A glutamine on a helix is the landmark of this site on the target, a ubiquitin related modifier 1 family protein from Ruminiclostridium papyrosolvens. The binder, a nanobody, lies across that helix and a neighbouring strand.

Target sequence: MVNVEVSKAICDIGTRQIENSNITISEMLNLLSQESEVFRRNVFTEENEISSHILIFVNSSDYRAKGGADYVLNDNDDIKILALLGGG

Starting nanobody: QVQLQESGGGLVQAGGSLRLSCAASGSTSSIKTYGWYRQAPGKQRELVAVILNTGIMYADSVKGRFTISRDNAKNTVYLQMDSLRPEDTAVYYCNANTGVGRGEKYWGQGTQVTVSS

Folding the sequences together gives this model.
């Protein structure tokens, strides 16, 4: 089971759990987008790329250090999704 | 070019079980995500469960009681609903999506689930 925490700066999802991991970060973002249109609009650009204003941490490490959006989730991973203030 | 047909709804006593089915037809190979949503009278439609690849996410209110699964050979998604409560009374909708955001979204017509106490 994977725990995902979404910053309130992005949307009101809060905390979610993903069962039967073995999906990628990209696929996880798709799951969350099914629940919240606000999440989808804030996280993805018009080109369906992850916005440069979004930070994703896997067990306190930036996901890009773990291979980026293709990182495959493992059981007991803790995911935090945050929004940068300003800039991109 | 995707059609979704729900079945399995009905009237059940609290504590009982129902299994919903959603048969997908048409261009089903393009589907990325299946989900179940529900809408009670006077309330907004809410996510119940969603499956993408092997990953599954549930609403907190149904976790531990409901199970989503799929049979890819039959292009069918199931929602096993156990320990039903009157608060689970709603129209349940099957949903399918072909992509993130900009993909096509498909909905079934819904099936009524009524849980009496």

At the start, that glutamine, target Gln34, meets binder Thr33, Tyr37, Val50 and Asn97, while the binder's CDR2 runs beside the target strand from Thr15 to Glu19. Numbering is sequential along each chain and follows no antibody scheme. All structures here are modelled, and their binding effects are computed rather than measured. Each round mutates the parent sequence, the best binder so far, and is compared with it.

## Round 1: Thr54Ser

What does Thr54Ser do in CDR2?

Prediction: Binding is expected to stay about the same. Threonine hydrogen-bonds to the backbone of target Asn20, whereas serine reaches Asn20 through its own backbone. Either keeps a link to this loop, so the methyl group seems dispensable. The parent sequence is unchanged.

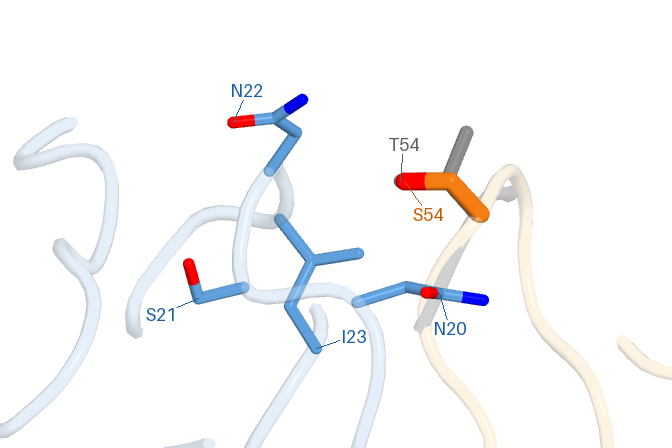
Thr54Ser beside target Asn20, Ser21, Asn22 and Ile23, with the old side chain gray, the new one orange and the target's residues blue. Only one of the repeated predictions is pictured each time, with dashes for its possible hydrogen bonds; some don't hold up in repeat predictions, and the text doesn't count them.

## Round 2: Thr33Val and Met57Arg

What happens when Thr33Val in CDR1 joins Met57Arg in CDR2?

Prediction: Predicted binding is much weaker, and both are discarded. Thr33 rests against target Gln34, and Met57 against Arg16 and Leu32, but the variant cannot be placed reliably. Arginine would bring a positive charge beside another arginine and a leucine, a plausible problem, though the lost threonine hydroxyl may also matter.

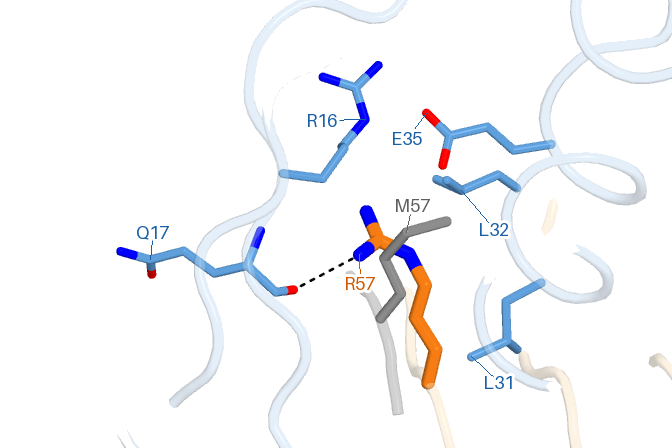
Met57Arg with target Arg16, Gln17, Leu31, Leu32 and Glu35.

## Round 3: Gly101Pro

How does CDR3 respond to Gly101Pro?

Prediction: The variant is predicted to bind more tightly and becomes the parent sequence. Glycine only grazes target Arg40, while proline lies against Arg40, Phe44 and Asn48. Binder Arg102 also gains contact with Arg40. The ring supplies nonpolar surface and restricts the backbone, which may steady the loop against the target.

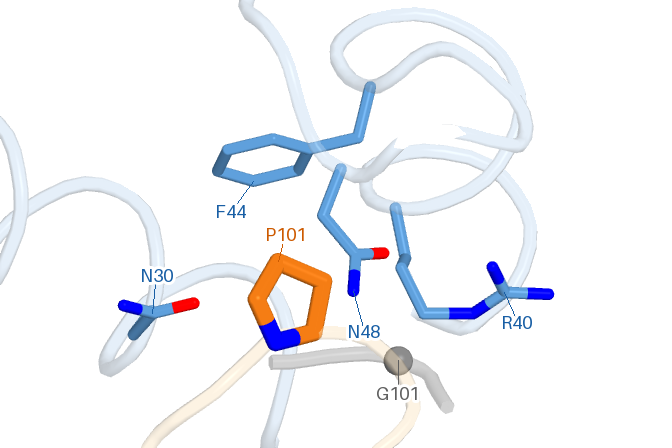
Gly101Pro with target Asn30, Arg40, Phe44 and Asn48.

## Round 4: Gly55Asp and Arg102Gly

What comes of pairing Gly55Asp in CDR2 with Arg102Gly in CDR3?

Prediction: The pair is expected to hurt badly and is dropped. In the parent sequence, Gly55 skims target Glu19, Asn20, Ile23 and Leu31, and Arg102 touches Arg40 despite their like charges. The variant has no dependable pose. Aspartate may be unwelcome among acidic and hydrophobic neighbours, or glycine may loosen CDR3.

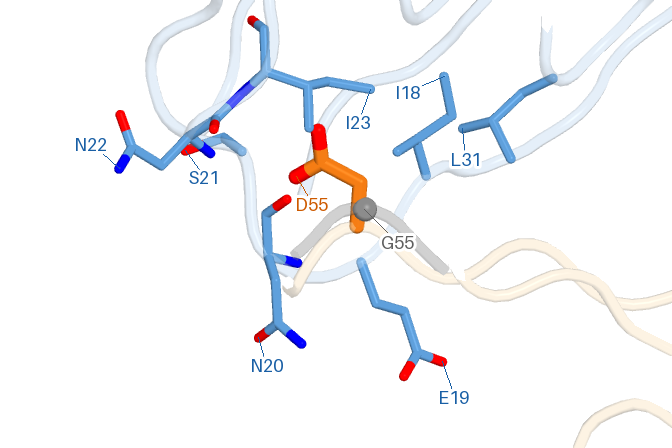
Gly55Asp laid onto the parent's pose, near target Glu19, Asn20, Ile23 and Leu31.

## Round 5: Tyr58Gly

What if Tyr58Gly removes an aromatic ring from CDR2?

Prediction: The predicted effect is negative, so tyrosine stays. Its ring leans on target Glu19, whereas glycine holds no lasting contact. Binder Ile56 now touches Glu19, but binder Asp60 loses its salt bridge to target Arg16. A side chain able to reach Glu19 appears useful here.

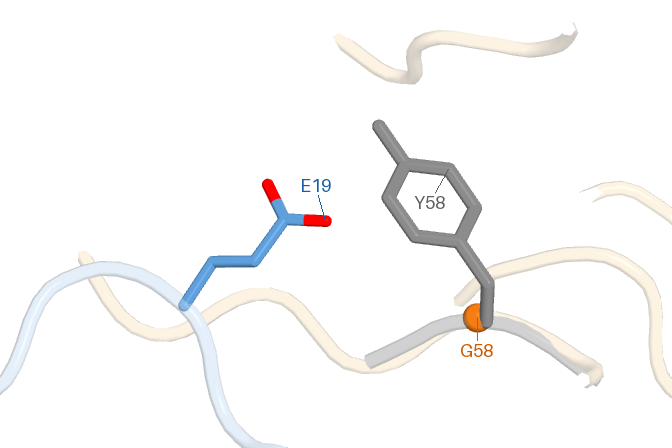
Tyr58Gly beside target Glu19.

## Round 6: Ile56Val

Does the shorter side chain of Ile56Val matter in CDR2?

Prediction: It is predicted to weaken binding and is not kept. Both residues form a backbone-to-backbone hydrogen bond with target Glu19. Elsewhere, binder Leu52, Thr54 and Lys63 lose contacts with target Asn30, Asn20 and Gln17, respectively, while binder Arg102 reaches Glu46. Isoleucine may help seat the surrounding segment.

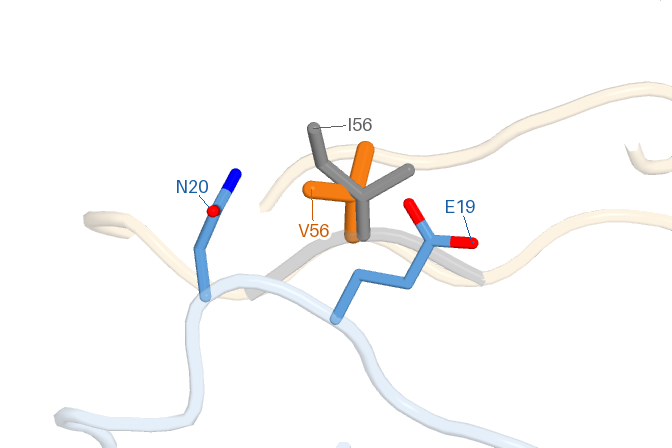
Ile56Val beside target Glu19 and Asn20.

## Round 7: Leu52Phe and Arg102Gln

How do Leu52Phe in CDR2 and Arg102Gln in CDR3 fare together?

Prediction: Predicted binding is weaker, and neither carries forward. Leucine touches target Glu27, Asn30 and Leu31; phenylalanine touches Ile23 and Leu31. Glutamine removes the like charge near target Arg40 but hardly reaches it. Around target Gln34, binder Thr33 gains a hydrogen bond and Tyr37 loses one. This round alone cannot divide the blame.

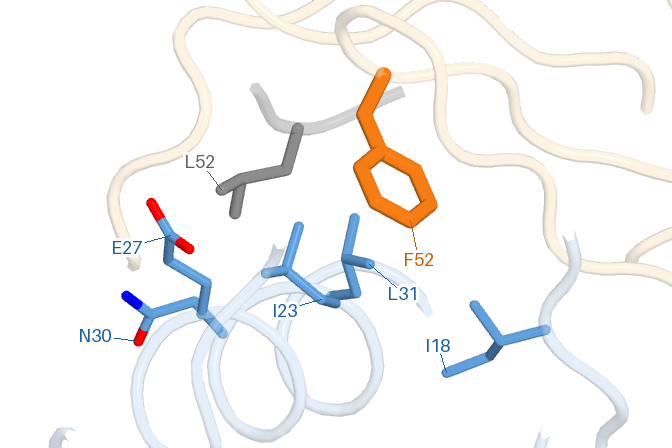
Leu52Phe with target Ile18, Ile23, Glu27, Asn30 and Leu31.

## Round 8: Ile56Val and Pro101Lys

What if Ile56Val comes with Pro101Lys in CDR3?

Prediction: This variant is predicted to bind more weakly and is set aside. Val56 keeps the backbone bond to target Glu19 and also rests against it. Lysine trades proline's contacts with target Arg40 and Phe44 for hydrogen bonds to the backbone of Thr45 and Glu46. Since Ile56Val is unfavorable alone, lysine's own effect is unclear.

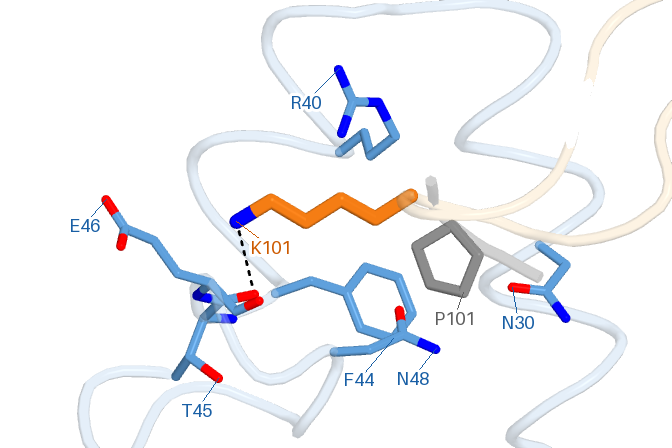
Pro101Lys with target Arg40, Phe44, Thr45, Glu46 and Asn48.

## Round 9: Leu52Phe

What does Leu52Phe do by itself?

Prediction: It is expected to hurt, so leucine remains. The ring keeps target Leu31 but exchanges Glu27 and Asn30 for Ile18, Ser21 and Ile23. New contacts appear elsewhere, yet binder Thr33 and Val50 no longer press on target Gln34, and binder Asn53 loses its hydrogen bond to Glu27. The extra bulk may shift the binder on the helix.

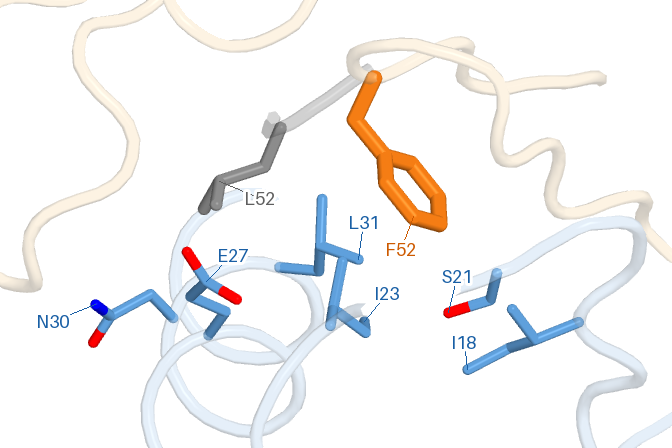
Leu52Phe with target Ile18, Ser21, Ile23, Glu27, Asn30 and Leu31.

## Round 10: Ile56Trp

How does the larger side chain of Ile56Trp affect CDR2?

Prediction: The predicted effect is strongly negative, and isoleucine is retained. Ile56 pairs its backbone with target Glu19, but the tryptophan variant yields no trustworthy arrangement. The indole may disrupt that pairing, although there are no modelled contacts to confirm it.

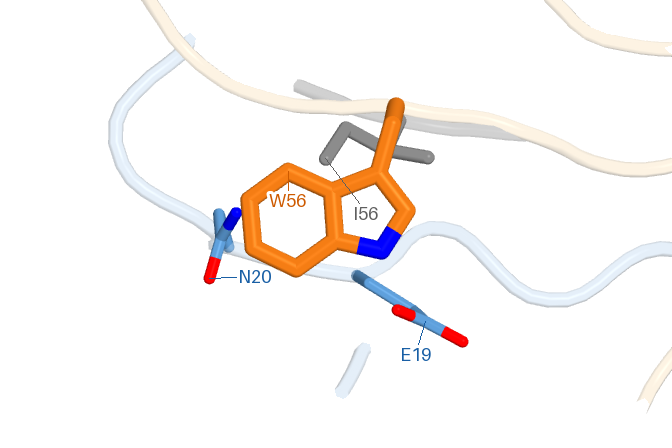
Ile56Trp laid onto the parent's pose, beside target Glu19 and Asn20.

## Round 11: Asn97Asp

What follows when Asn97Asp adds a negative charge to CDR3?

Prediction: Predicted binding is essentially unchanged, and the parent sequence stands. Both side chains hydrogen-bond to target Gln34, probably because either can accept a bond from its amide. Binder Lys105 also bonds to Gln34 and Arg102 touches target Glu46, without evident benefit.

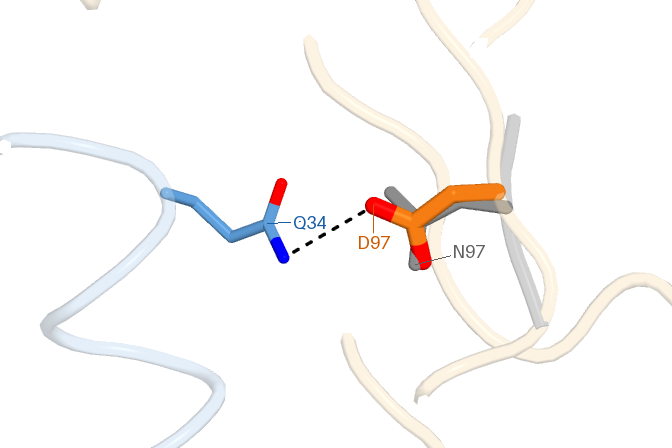
Asn97Asp beside target Gln34.

## Round 12: Ile56Thr

What about Ile56Thr, which keeps the branching but adds a hydroxyl?

Prediction: Weaker binding is predicted, so the mutation is dropped. The backbone bond to target Glu19 survives, but binder Leu52 leaves target Asn30 and Thr54 switches how it bonds to Asn20. Taken with valine and tryptophan, this suggests that isoleucine's particular size and shape matter.

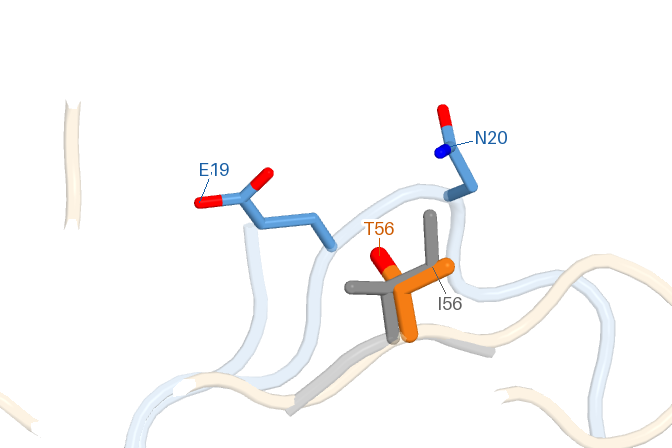
Ile56Thr beside target Glu19 and Asn20.

## Round 13: Tyr58Lys

How does Tyr58Lys change the meeting with the target strand?

Prediction: The predicted effect is about neutral, and tyrosine stays. Lysine lies against target Glu19 as tyrosine does and adds a salt bridge to it. Binder Asp60 loses its bridge to target Arg16, as it does with glycine, so reaching Glu19 may be what separates lysine from glycine.

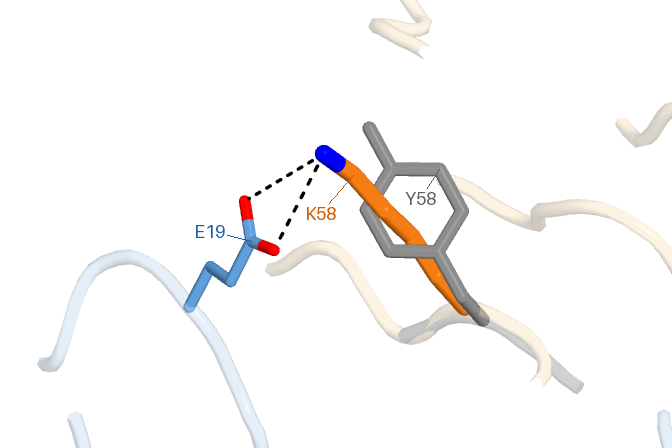
Tyr58Lys beside target Glu19.

## Round 14: Leu52His

What does the polar ring of Leu52His bring to CDR2?

Prediction: It is predicted to weaken binding and is not adopted. Histidine retains leucine's contacts with target Glu27 and Leu31 but misses Asn30. As with phenylalanine, a flat ring may fit this surface less well than a branched aliphatic chain.

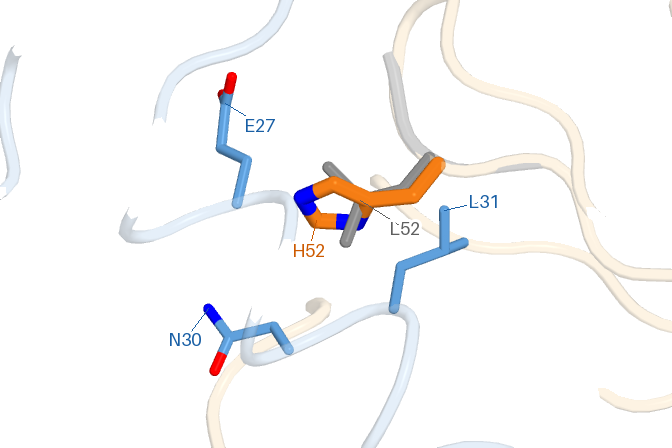
Leu52His with target Glu27, Asn30 and Leu31.

## Round 15: Gly55Val and Gly99Ser

What happens with Gly55Val in CDR2 and Gly99Ser in CDR3?

Prediction: Predicted binding is much stronger, and both enter the parent sequence. Valine settles against target Ile23, which glycine only skims. Serine brushes target Gln34, where Gly99 has no lasting contact. Binder Thr33 gains a hydrogen bond to Gln34, and Leu47 and Met57 reach target Arg16 and Ile18, respectively, while binder Tyr37, Val50 and Leu52 give up contacts. Hydrophobic packing at Ile23 is a plausible cause, but neither mutation is tested alone.

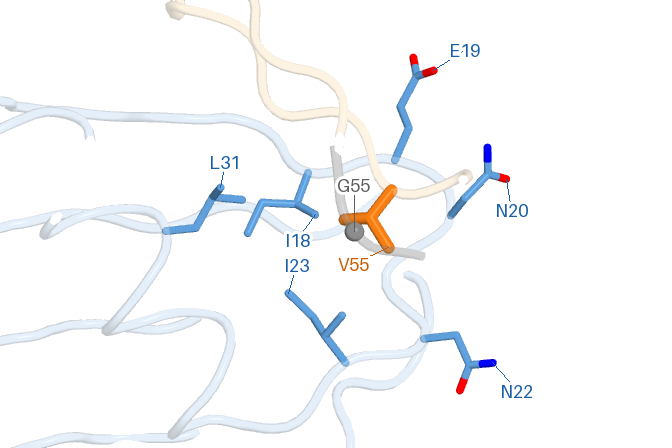
Gly55Val with target Ile18, Glu19, Asn20, Asn22, Ile23 and Leu31.

## Round 16: Met57Leu

How does Met57Leu, one hydrophobic residue for another, fare in CDR2?

Prediction: The variant is predicted to bind far more weakly, so methionine stays. Methionine spans target Arg16 and Ile18 on the strand and Leu31 and Leu32 on the helix. Leucine keeps only the strand contacts, probably because its shorter, branched chain cannot reach across.

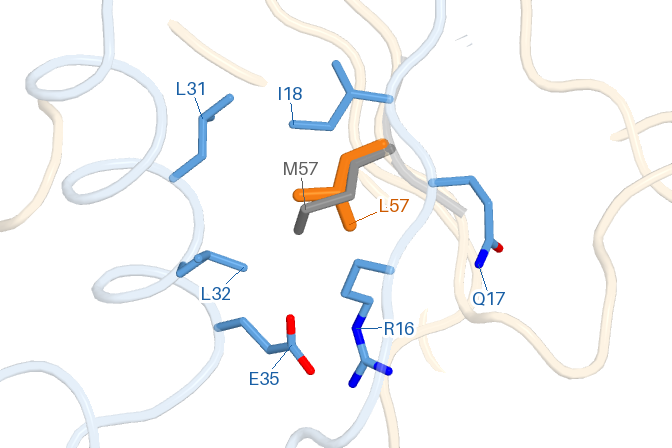
Met57Leu with target Arg16, Ile18, Leu31 and Leu32.

## Round 17: Thr33Ser and Tyr58Arg

What results from Thr33Ser in CDR1 with Tyr58Arg in CDR2?

Prediction: Little change in binding is expected, and neither is kept. Serine preserves the hydrogen bond to target Gln34 but loses threonine's packing. Arginine keeps the backbone bond to target Gln17 and replaces packing against Glu19 with a salt bridge. Each mutation may be neutral, or their effects may cancel.

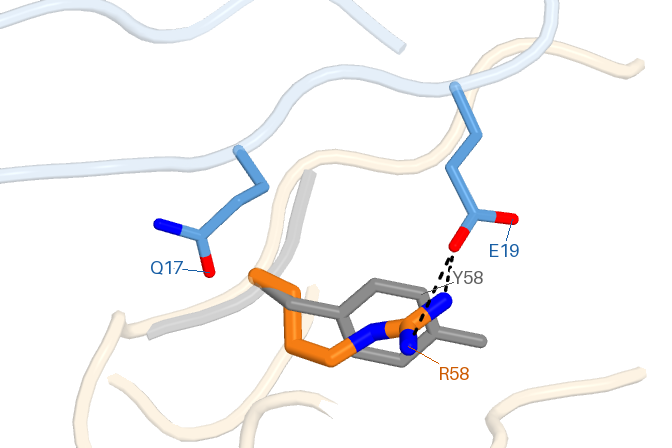
Tyr58Arg beside target Gln17 and Glu19.

## The resulting design

The best design comes from round 15 and carries Gly55Val, Gly99Ser and Gly101Pro. It is predicted to bind much more tightly than the starting nanobody, and its interface is modelled with confidence.

Final sequence: QVQLQESGGGLVQAGGSLRLSCAASGSTSSIKTYGWYRQAPGKQRELVAVILNTVIMYADSVKGRFTISRDNAKNTVYLQMDSLRPEDTAVYYCNANTSVPRGEKYWGQGTQVTVSS

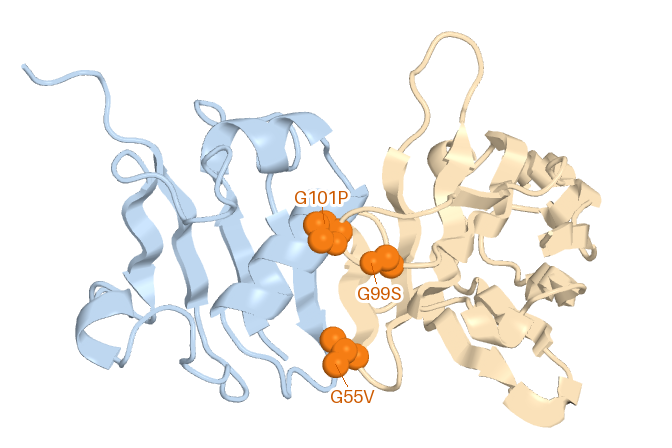
The whole final complex, with the target pale blue, the binder pale orange and the side chains that differ from the start as orange spheres.

## What does this target want from a binder?

The predictions favor a CDR2 that pairs with the target strand, using the backbones of binder positions 56 and 58 against Glu19 and Gln17. Isoleucine is preferred at 56, and a long, flexible methionine at 57 bridges strand and helix. Position 58 suits a side chain that reaches Glu19: tyrosine, lysine or perhaps arginine.

Beyond the strand, they favor proline at binder position 101, which finally rests on target Asn30 and Ser33, and valine at 55, facing target Ile23, together with serine at 99. Small polar residues at binder positions 33 and 97 suit target Gln34.

They disfavor glycine at binder position 58, leucine at 57, and valine, threonine or especially tryptophan at 56. Phenylalanine and histidine at 52 also fare poorly, although Leu52 has no steady target contact in the final model. Charges at 55 and 57 are suspect, but each appears only alongside another mutation.